Client: The target is RNA polymerase sigma-70 factor, or possibly one domain of it: MQAHPLTFNTIYKQYYKRAIAFVKSYIHDDLATEDIVSEAMISVWKNIDLNRKEGITAYLLCVLKSRTLDYLRCRKRELQMKEDVEVWMNREVEYQTEALESCTTDGIFKQEILDIAKNTLETLPEKTRLVFEMSRNEALTHREIADKLGVSEKAVQYHITRALKALHKTLRNYLPIFLFLFGA

The starting design is a 68-residue minibinder: PSKAERRRRLRERREAEYRALRARLREAFAAVSSGRRAATPEYVREMQRVADRAWDLYILILLDEAEE

How does it sit?

Consultant: Every structure and outcome here is computed, with nothing measured. The binder's second helix lays Trp55, Ile59, Leu62 and Leu63 along a largely hydrophobic face of the target's helices. Its first helix reaches the target's Glu138 and Ala139 at one end and Phe182 farther along.

Client: The first step is Trp55Leu. The tryptophan touches target Ile113, His168, Tyr174, Leu175 and Phe178. How does predicted affinity change?

Consultant: It falls. Leucine keeps only target Leu175, although binder Tyr58 picks up target Ile113. It is probably too small to fill this site.

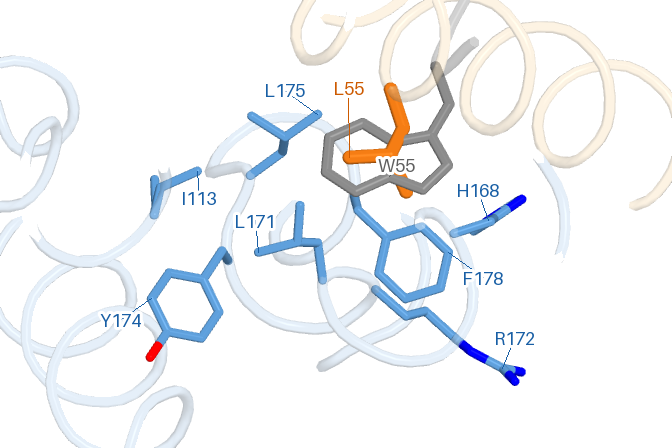
Trp55Leu near target Tyr174, Leu175 and Phe178, with the old side chain gray, the new one orange and target residues blue. Each close-up shows one of several predicted models, with close polar atoms joined by dashes; the text counts only contacts that most of the models share.

Client: Next come Lys3His, Ala51Val and Trp55Tyr. Lys3 rests on target Glu138, and Ala51 grazes target Phe178 and Leu179. Does recognition improve?

Consultant: No, predicted recognition worsens. His3 adds a hydrogen bond to target Glu138's backbone, Val51 meets target Leu179, and Tyr55 meets target His168, Leu175 and Leu179. The pose shifts, taking binder Tyr18 and Tyr58 off target Phe178. That may be the cost, but no single mutation can be blamed.

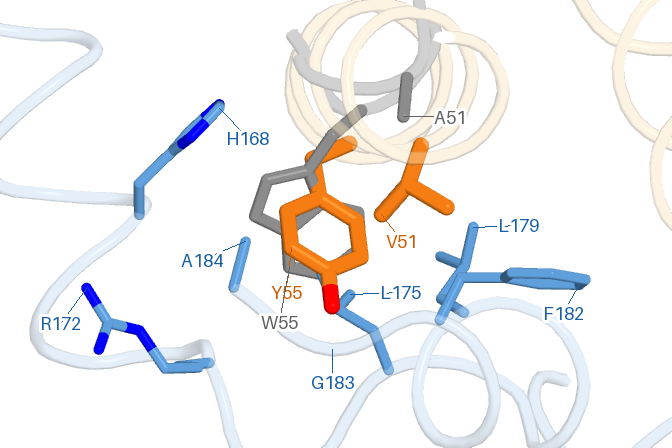
Trp55Tyr and Ala51Val near target His168, Leu175 and Leu179.

Client: Binder Arg14 only brushes target Ser135. Is Arg14Trp a downgrade?

Consultant: No, it is predicted to be a lateral move, so the start remains the current lead. Tryptophan lies against target Arg136 while binder Leu63 leaves target Phe132, perhaps an even trade.

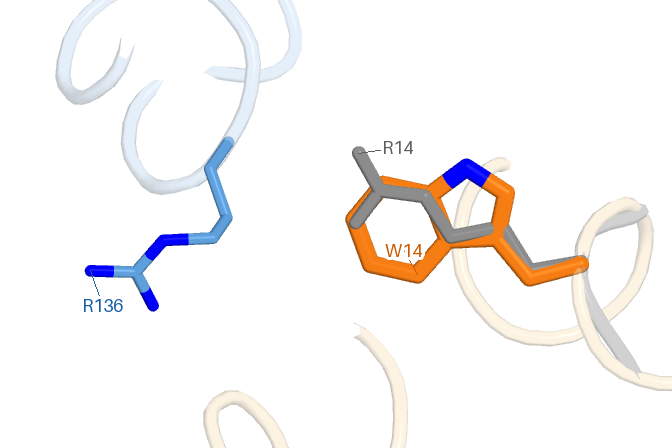
Arg14Trp beside target Arg136, with the old binder laid onto the new pose.

Client: Binder Ala66 sits against target Leu114. Does Ala66Leu gain or lose affinity?

Consultant: It loses predicted affinity, and no reliable pose emerges. There may be room here only for a small side chain.

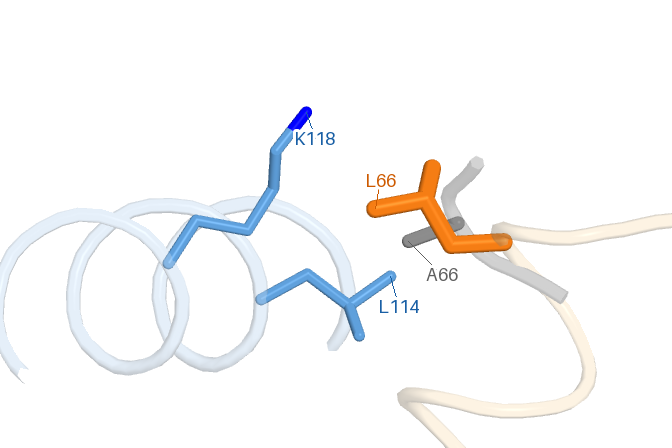
Ala66Leu near target Leu114 and Lys118.

Client: Binder Arg7 skims target Asn137 and Ala139, Leu60 touches target Phe132, and Leu63 nestles among target Ala117, Leu121, Phe132 and Arg136. Is Arg7Ser with Leu60Gln and Leu63Phe beneficial, detrimental or neutral?

Consultant: Detrimental, as modelled. Ser7 hardly reaches target Asn137, Gln60 meets target Arg136, and Phe63 adds target Leu114 and Lys118. Binder Asp64 gains a salt bridge to target Arg136, but both former leucine positions leave target Phe132. Poorer hydrophobic fit is plausible, though the mutations aren't separated.

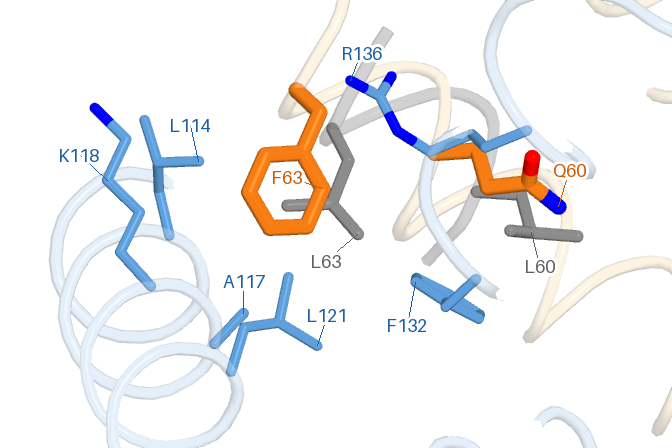
Leu63Phe and Leu60Gln near target Leu114, Leu121, Phe132 and Arg136.

Client: Binder Arg6 bonds to target Ala139's backbone and pairs with target Glu144. Asp56 touches target Leu164 and hydrogen-bonds to target His168. Do Arg6Lys, Asp56Gln and Ala66Tyr together enhance affinity?

Consultant: No, predicted affinity is diminished, and the binder's placement is uncertain. Crowding at position 66 would fit the Ala66Leu result, but the other mutations could contribute.

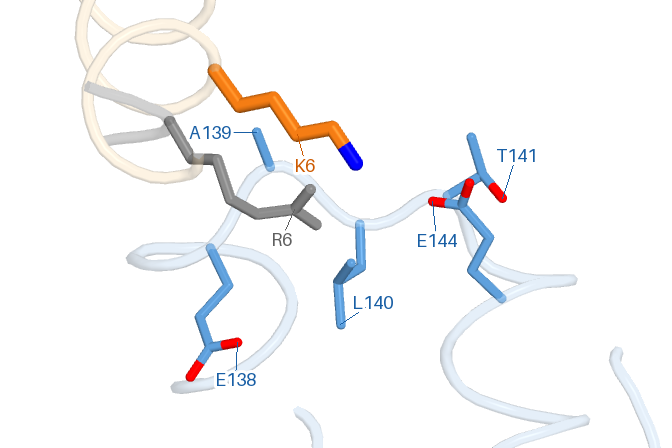
Arg6Lys near target Glu138, Ala139 and Glu144.

Client: Binder Arg22 leans on target Phe182. What does Arg22Glu do to predicted affinity?

Consultant: It rises, and this becomes the current lead. Glutamate still touches target Phe182, while binder Arg6 and Arg26 gain hydrogen bonds to the backbones of target Glu138 and Leu181, respectively. Removing a positive charge one turn from Arg26 may help that side chain settle.

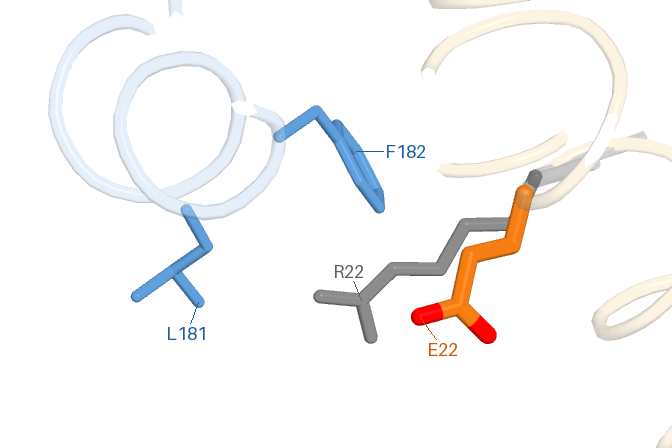
Arg22Glu beside target Leu181 and Phe182.

Client: Binder Trp55 now touches target Leu171 as well as its original partners. Does Trp55Phe improve recognition?

Consultant: No, computed recognition worsens. Phenylalanine keeps target Leu171, Tyr174, Leu175 and Phe178 but loses Ile113 and His168, although binder Asp52 picks up the histidine. The smaller ring probably spans the site less fully.

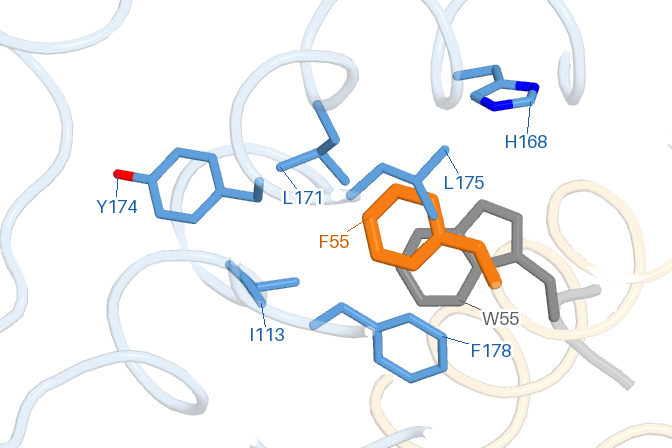
Trp55Phe among target Ile113, His168, Leu171, Tyr174, Leu175 and Phe178.

Client: Binder Arg14 now grazes target Arg136. Should Arg14Asp count as a downgrade?

Consultant: No, it is a predicted upgrade and is carried forward. Aspartate forms a salt bridge with target Arg136, likely replacing repulsion with attraction. Binder Leu10 and Leu60 also meet that arginine as Leu63 leaves it, and binder Lys3 pairs with target Glu138.

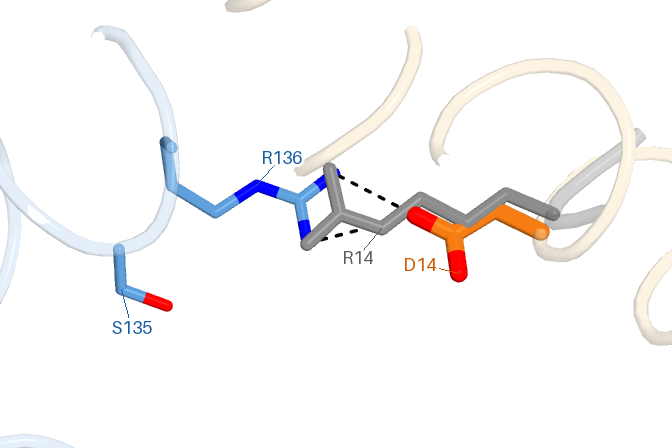
Arg14Asp beside target Ser135 and Arg136.

Client: Binder Glu22 rests on target Phe182. Does the reversal, Glu22Arg, gain or lose affinity?

Consultant: It loses modelled affinity. Arginine bonds to target Phe182's backbone, but binder Leu25 and Arg26 leave that residue, and Arg26 loses its bond to target Leu181. The neighbouring arginines may again be interfering.

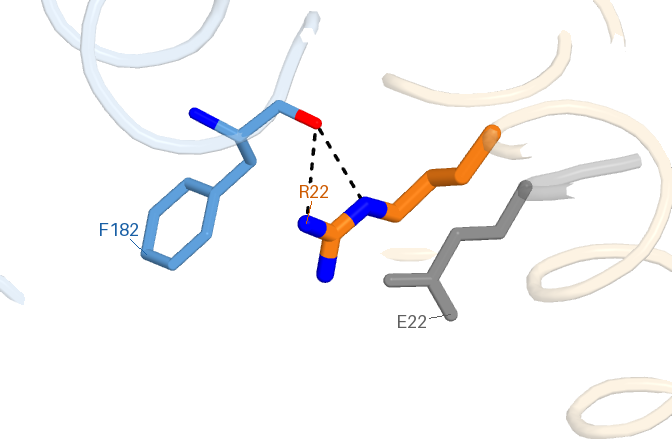
Glu22Arg beside target Phe182.

Client: Binder Lys3 has that salt bridge with target Glu138. Which label suits Lys3Arg: beneficial, detrimental or neutral?

Consultant: Neutral in the prediction, so it isn't kept. Arginine retains the bridge and adds a bond to target Asn137's backbone. Either positive side chain seems to serve.

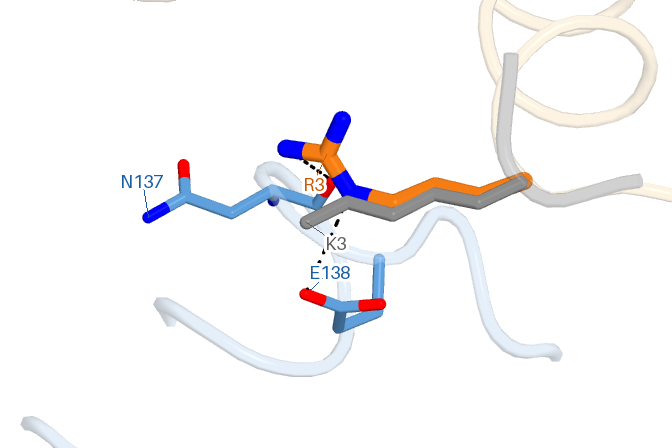
Lys3Arg beside target Asn137 and Glu138.

Client: Binder Arg26 bonds to target Leu181's backbone and touches target Phe182. Does Arg26Met enhance affinity over the current lead?

Consultant: No, expected affinity is diminished. Methionine only skims target Gly183, and despite gains elsewhere, binder Leu25 and Phe29 leave target Phe182. A positive, hydrogen-bonding tip probably helps hold the target's tail.

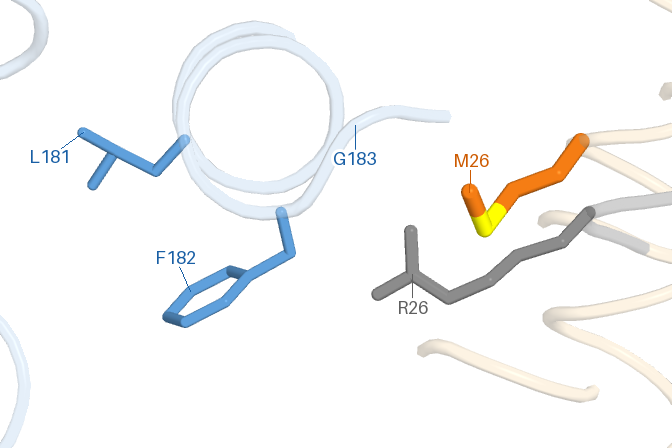
Arg26Met near target Leu181, Phe182 and Gly183.

Client: Binder Asp14 pairs with target Arg136, Tyr18 touches target Phe178, and Leu60 meets target Phe132, Arg136 and Leu164. Describe the effect of Asp14Ser, Tyr18Trp and Leu60Glu together.

Consultant: Predicted affinity falls sharply, leaving no dependable pose. Losing the salt bridge, enlarging a ring and putting charge on a hydrophobic patch could each contribute.

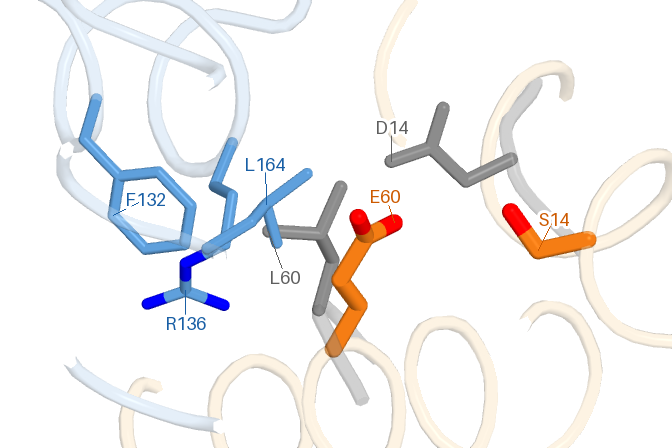
Leu60Glu and Asp14Ser near target Phe132, Arg136 and Leu164.

Client: Back to binder Arg26, on target Leu181 and Phe182. Does Arg26Lys improve recognition?

Consultant: No, predicted recognition is essentially unaffected, and arginine stays. Lysine touches target Phe182 without the backbone bond, suggesting that positive charge matters more than that particular bond.

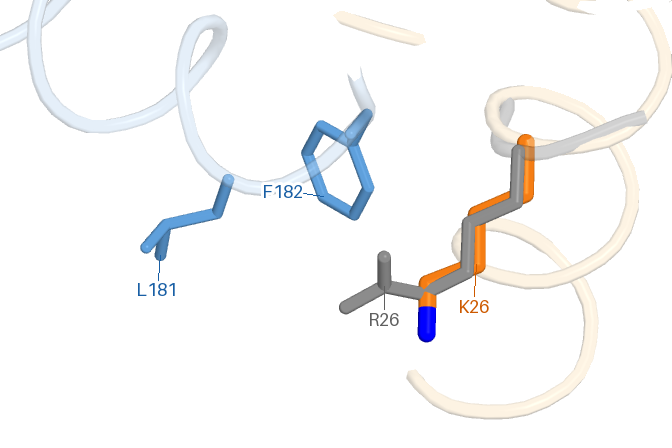
Arg26Lys beside target Leu181 and Phe182.

Client: Binder Lys3 pairs with target Glu138, Glu22 touches target Phe182, and Trp55 fills its largely hydrophobic site. Is combining Lys3Arg, Glu22Ile and Trp55Phe a downgrade?

Consultant: No, it is a computed upgrade and becomes the current lead. Arg3 adds the bond to target Asn137's backbone, Ile22 meets target Phe178, and Phe55 touches target Leu171, Tyr174, Leu175 and Phe178. Binder Arg26 switches its backbone bond to target Phe182, and binder Phe29 reaches target Lys17. Lys3Arg alone is neutral and Trp55Phe alone hurts an earlier lead, so hydrophobic packing by Ile22 may help, but no variant isolates it.

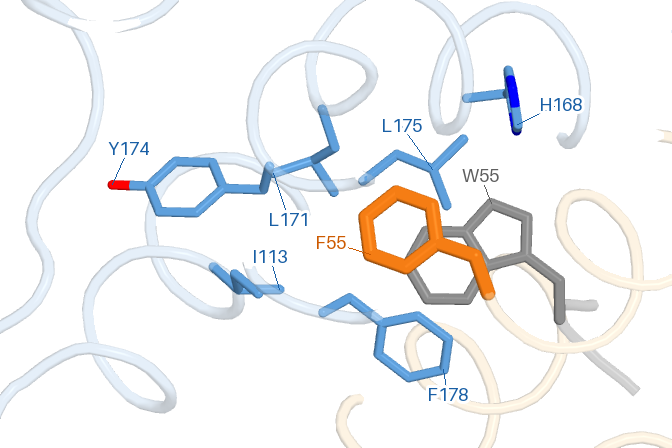
Trp55Phe near target Leu171, Tyr174, Leu175 and Phe178.

Client: Besides that bond, binder Arg26 now touches target Gly183 and Ala184. Does Arg26Met gain or lose affinity here?

Consultant: It loses predicted affinity. Methionine keeps only target Gly183, and binder Phe29 leaves target Ala184. The tail again seems to prefer a positive partner.

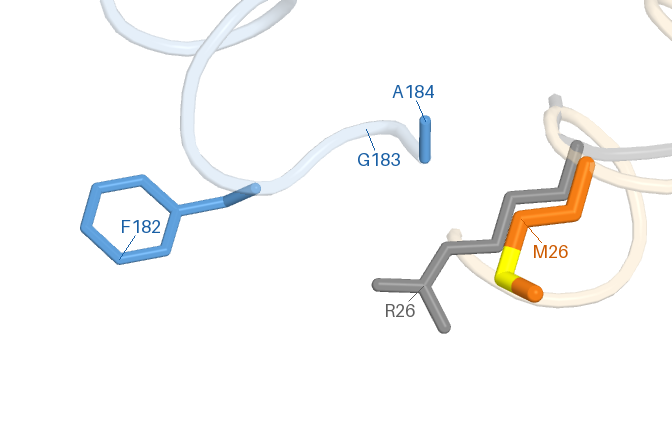
Arg26Met near target Phe182, Gly183 and Ala184.

Client: Binder Arg26 holds that tail, Asp52 touches target His168, and Leu63 sits among target Leu114, Ala117, Leu121 and Phe132. How would you label Arg26Asp with Asp52Glu and Leu63Glu?

Consultant: Strongly detrimental in the prediction, with no trustworthy pose. Burying glutamate at 63 and reversing the charge at 26 are plausible causes, though the effects can't be disentangled.

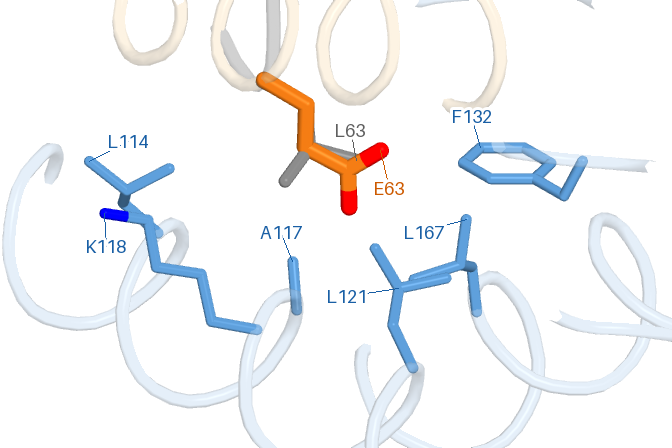
Leu63Glu near target Leu114, Ala117, Leu121 and Phe132, with the variant laid onto the earlier design's pose.

Client: Binder Ala54 touches target Phe178. Does Ala54Leu enhance affinity?

Consultant: No, modelled affinity is diminished. Leucine still meets target Phe178, but binder Arg26 loses target Ala184 and binder Phe29 loses target Arg18. The extra bulk may nudge that end of the binder away.

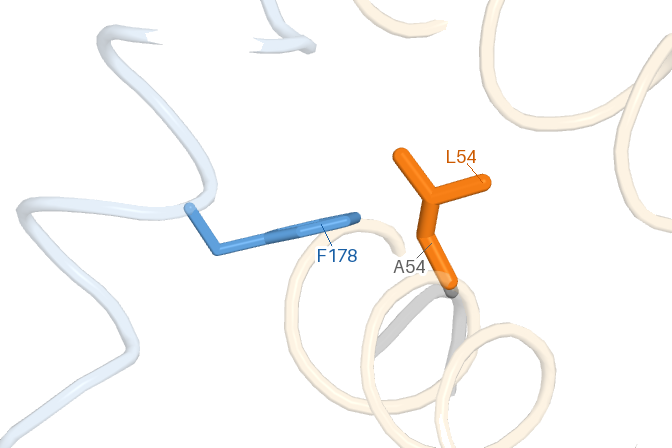
Ala54Leu beside target Phe178.

Client: Which design comes out best overall?

Consultant: The one carrying Lys3Arg, Arg14Asp, Arg22Ile and Trp55Phe, predicted to bind far better than the start, with a confidently modelled interface: PSRAERRRRLRERDEAEYRALIARLREAFAAVSSGRRAATPEYVREMQRVADRAFDLYILILLDEAEE

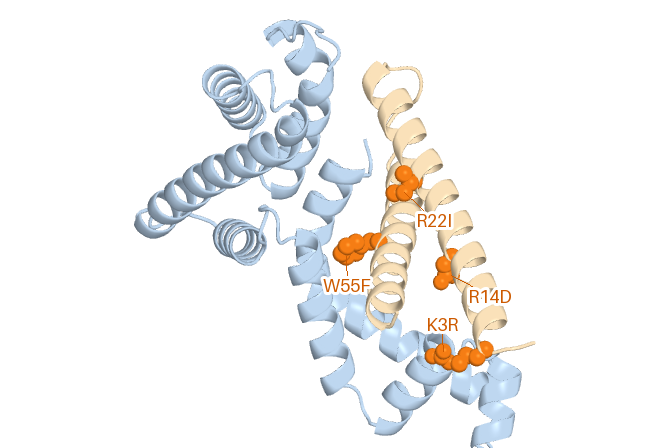
The final complex, with the target pale blue, the binder pale orange and side chains that differ from the start as orange spheres.

Client: So what does this target want from a binder?

Consultant: The predictions favor a hydrophobic second helix, with an aromatic ring at binder position 55 against target Tyr174, Leu175 and Phe178. Tryptophan wins the single comparisons, while phenylalanine succeeds alongside Ile22 and Arg3. Binder Ile59, Leu60, Leu62 and Leu63 extend that face, though none is varied alone.

Around it, they favor complementary charges: aspartate at binder position 14 for target Arg136, and arginine or lysine at 3 for target Glu138 and at 26 for the target's tail. Position 22 does well with glutamate or, in the final combination, isoleucine.

They disfavor arginine at 22, methionine at 26, leucine at 55 and extra bulk at 54 or 66. Acidic side chains at 60 and 63 also look best avoided, though that evidence comes only from combined mutations.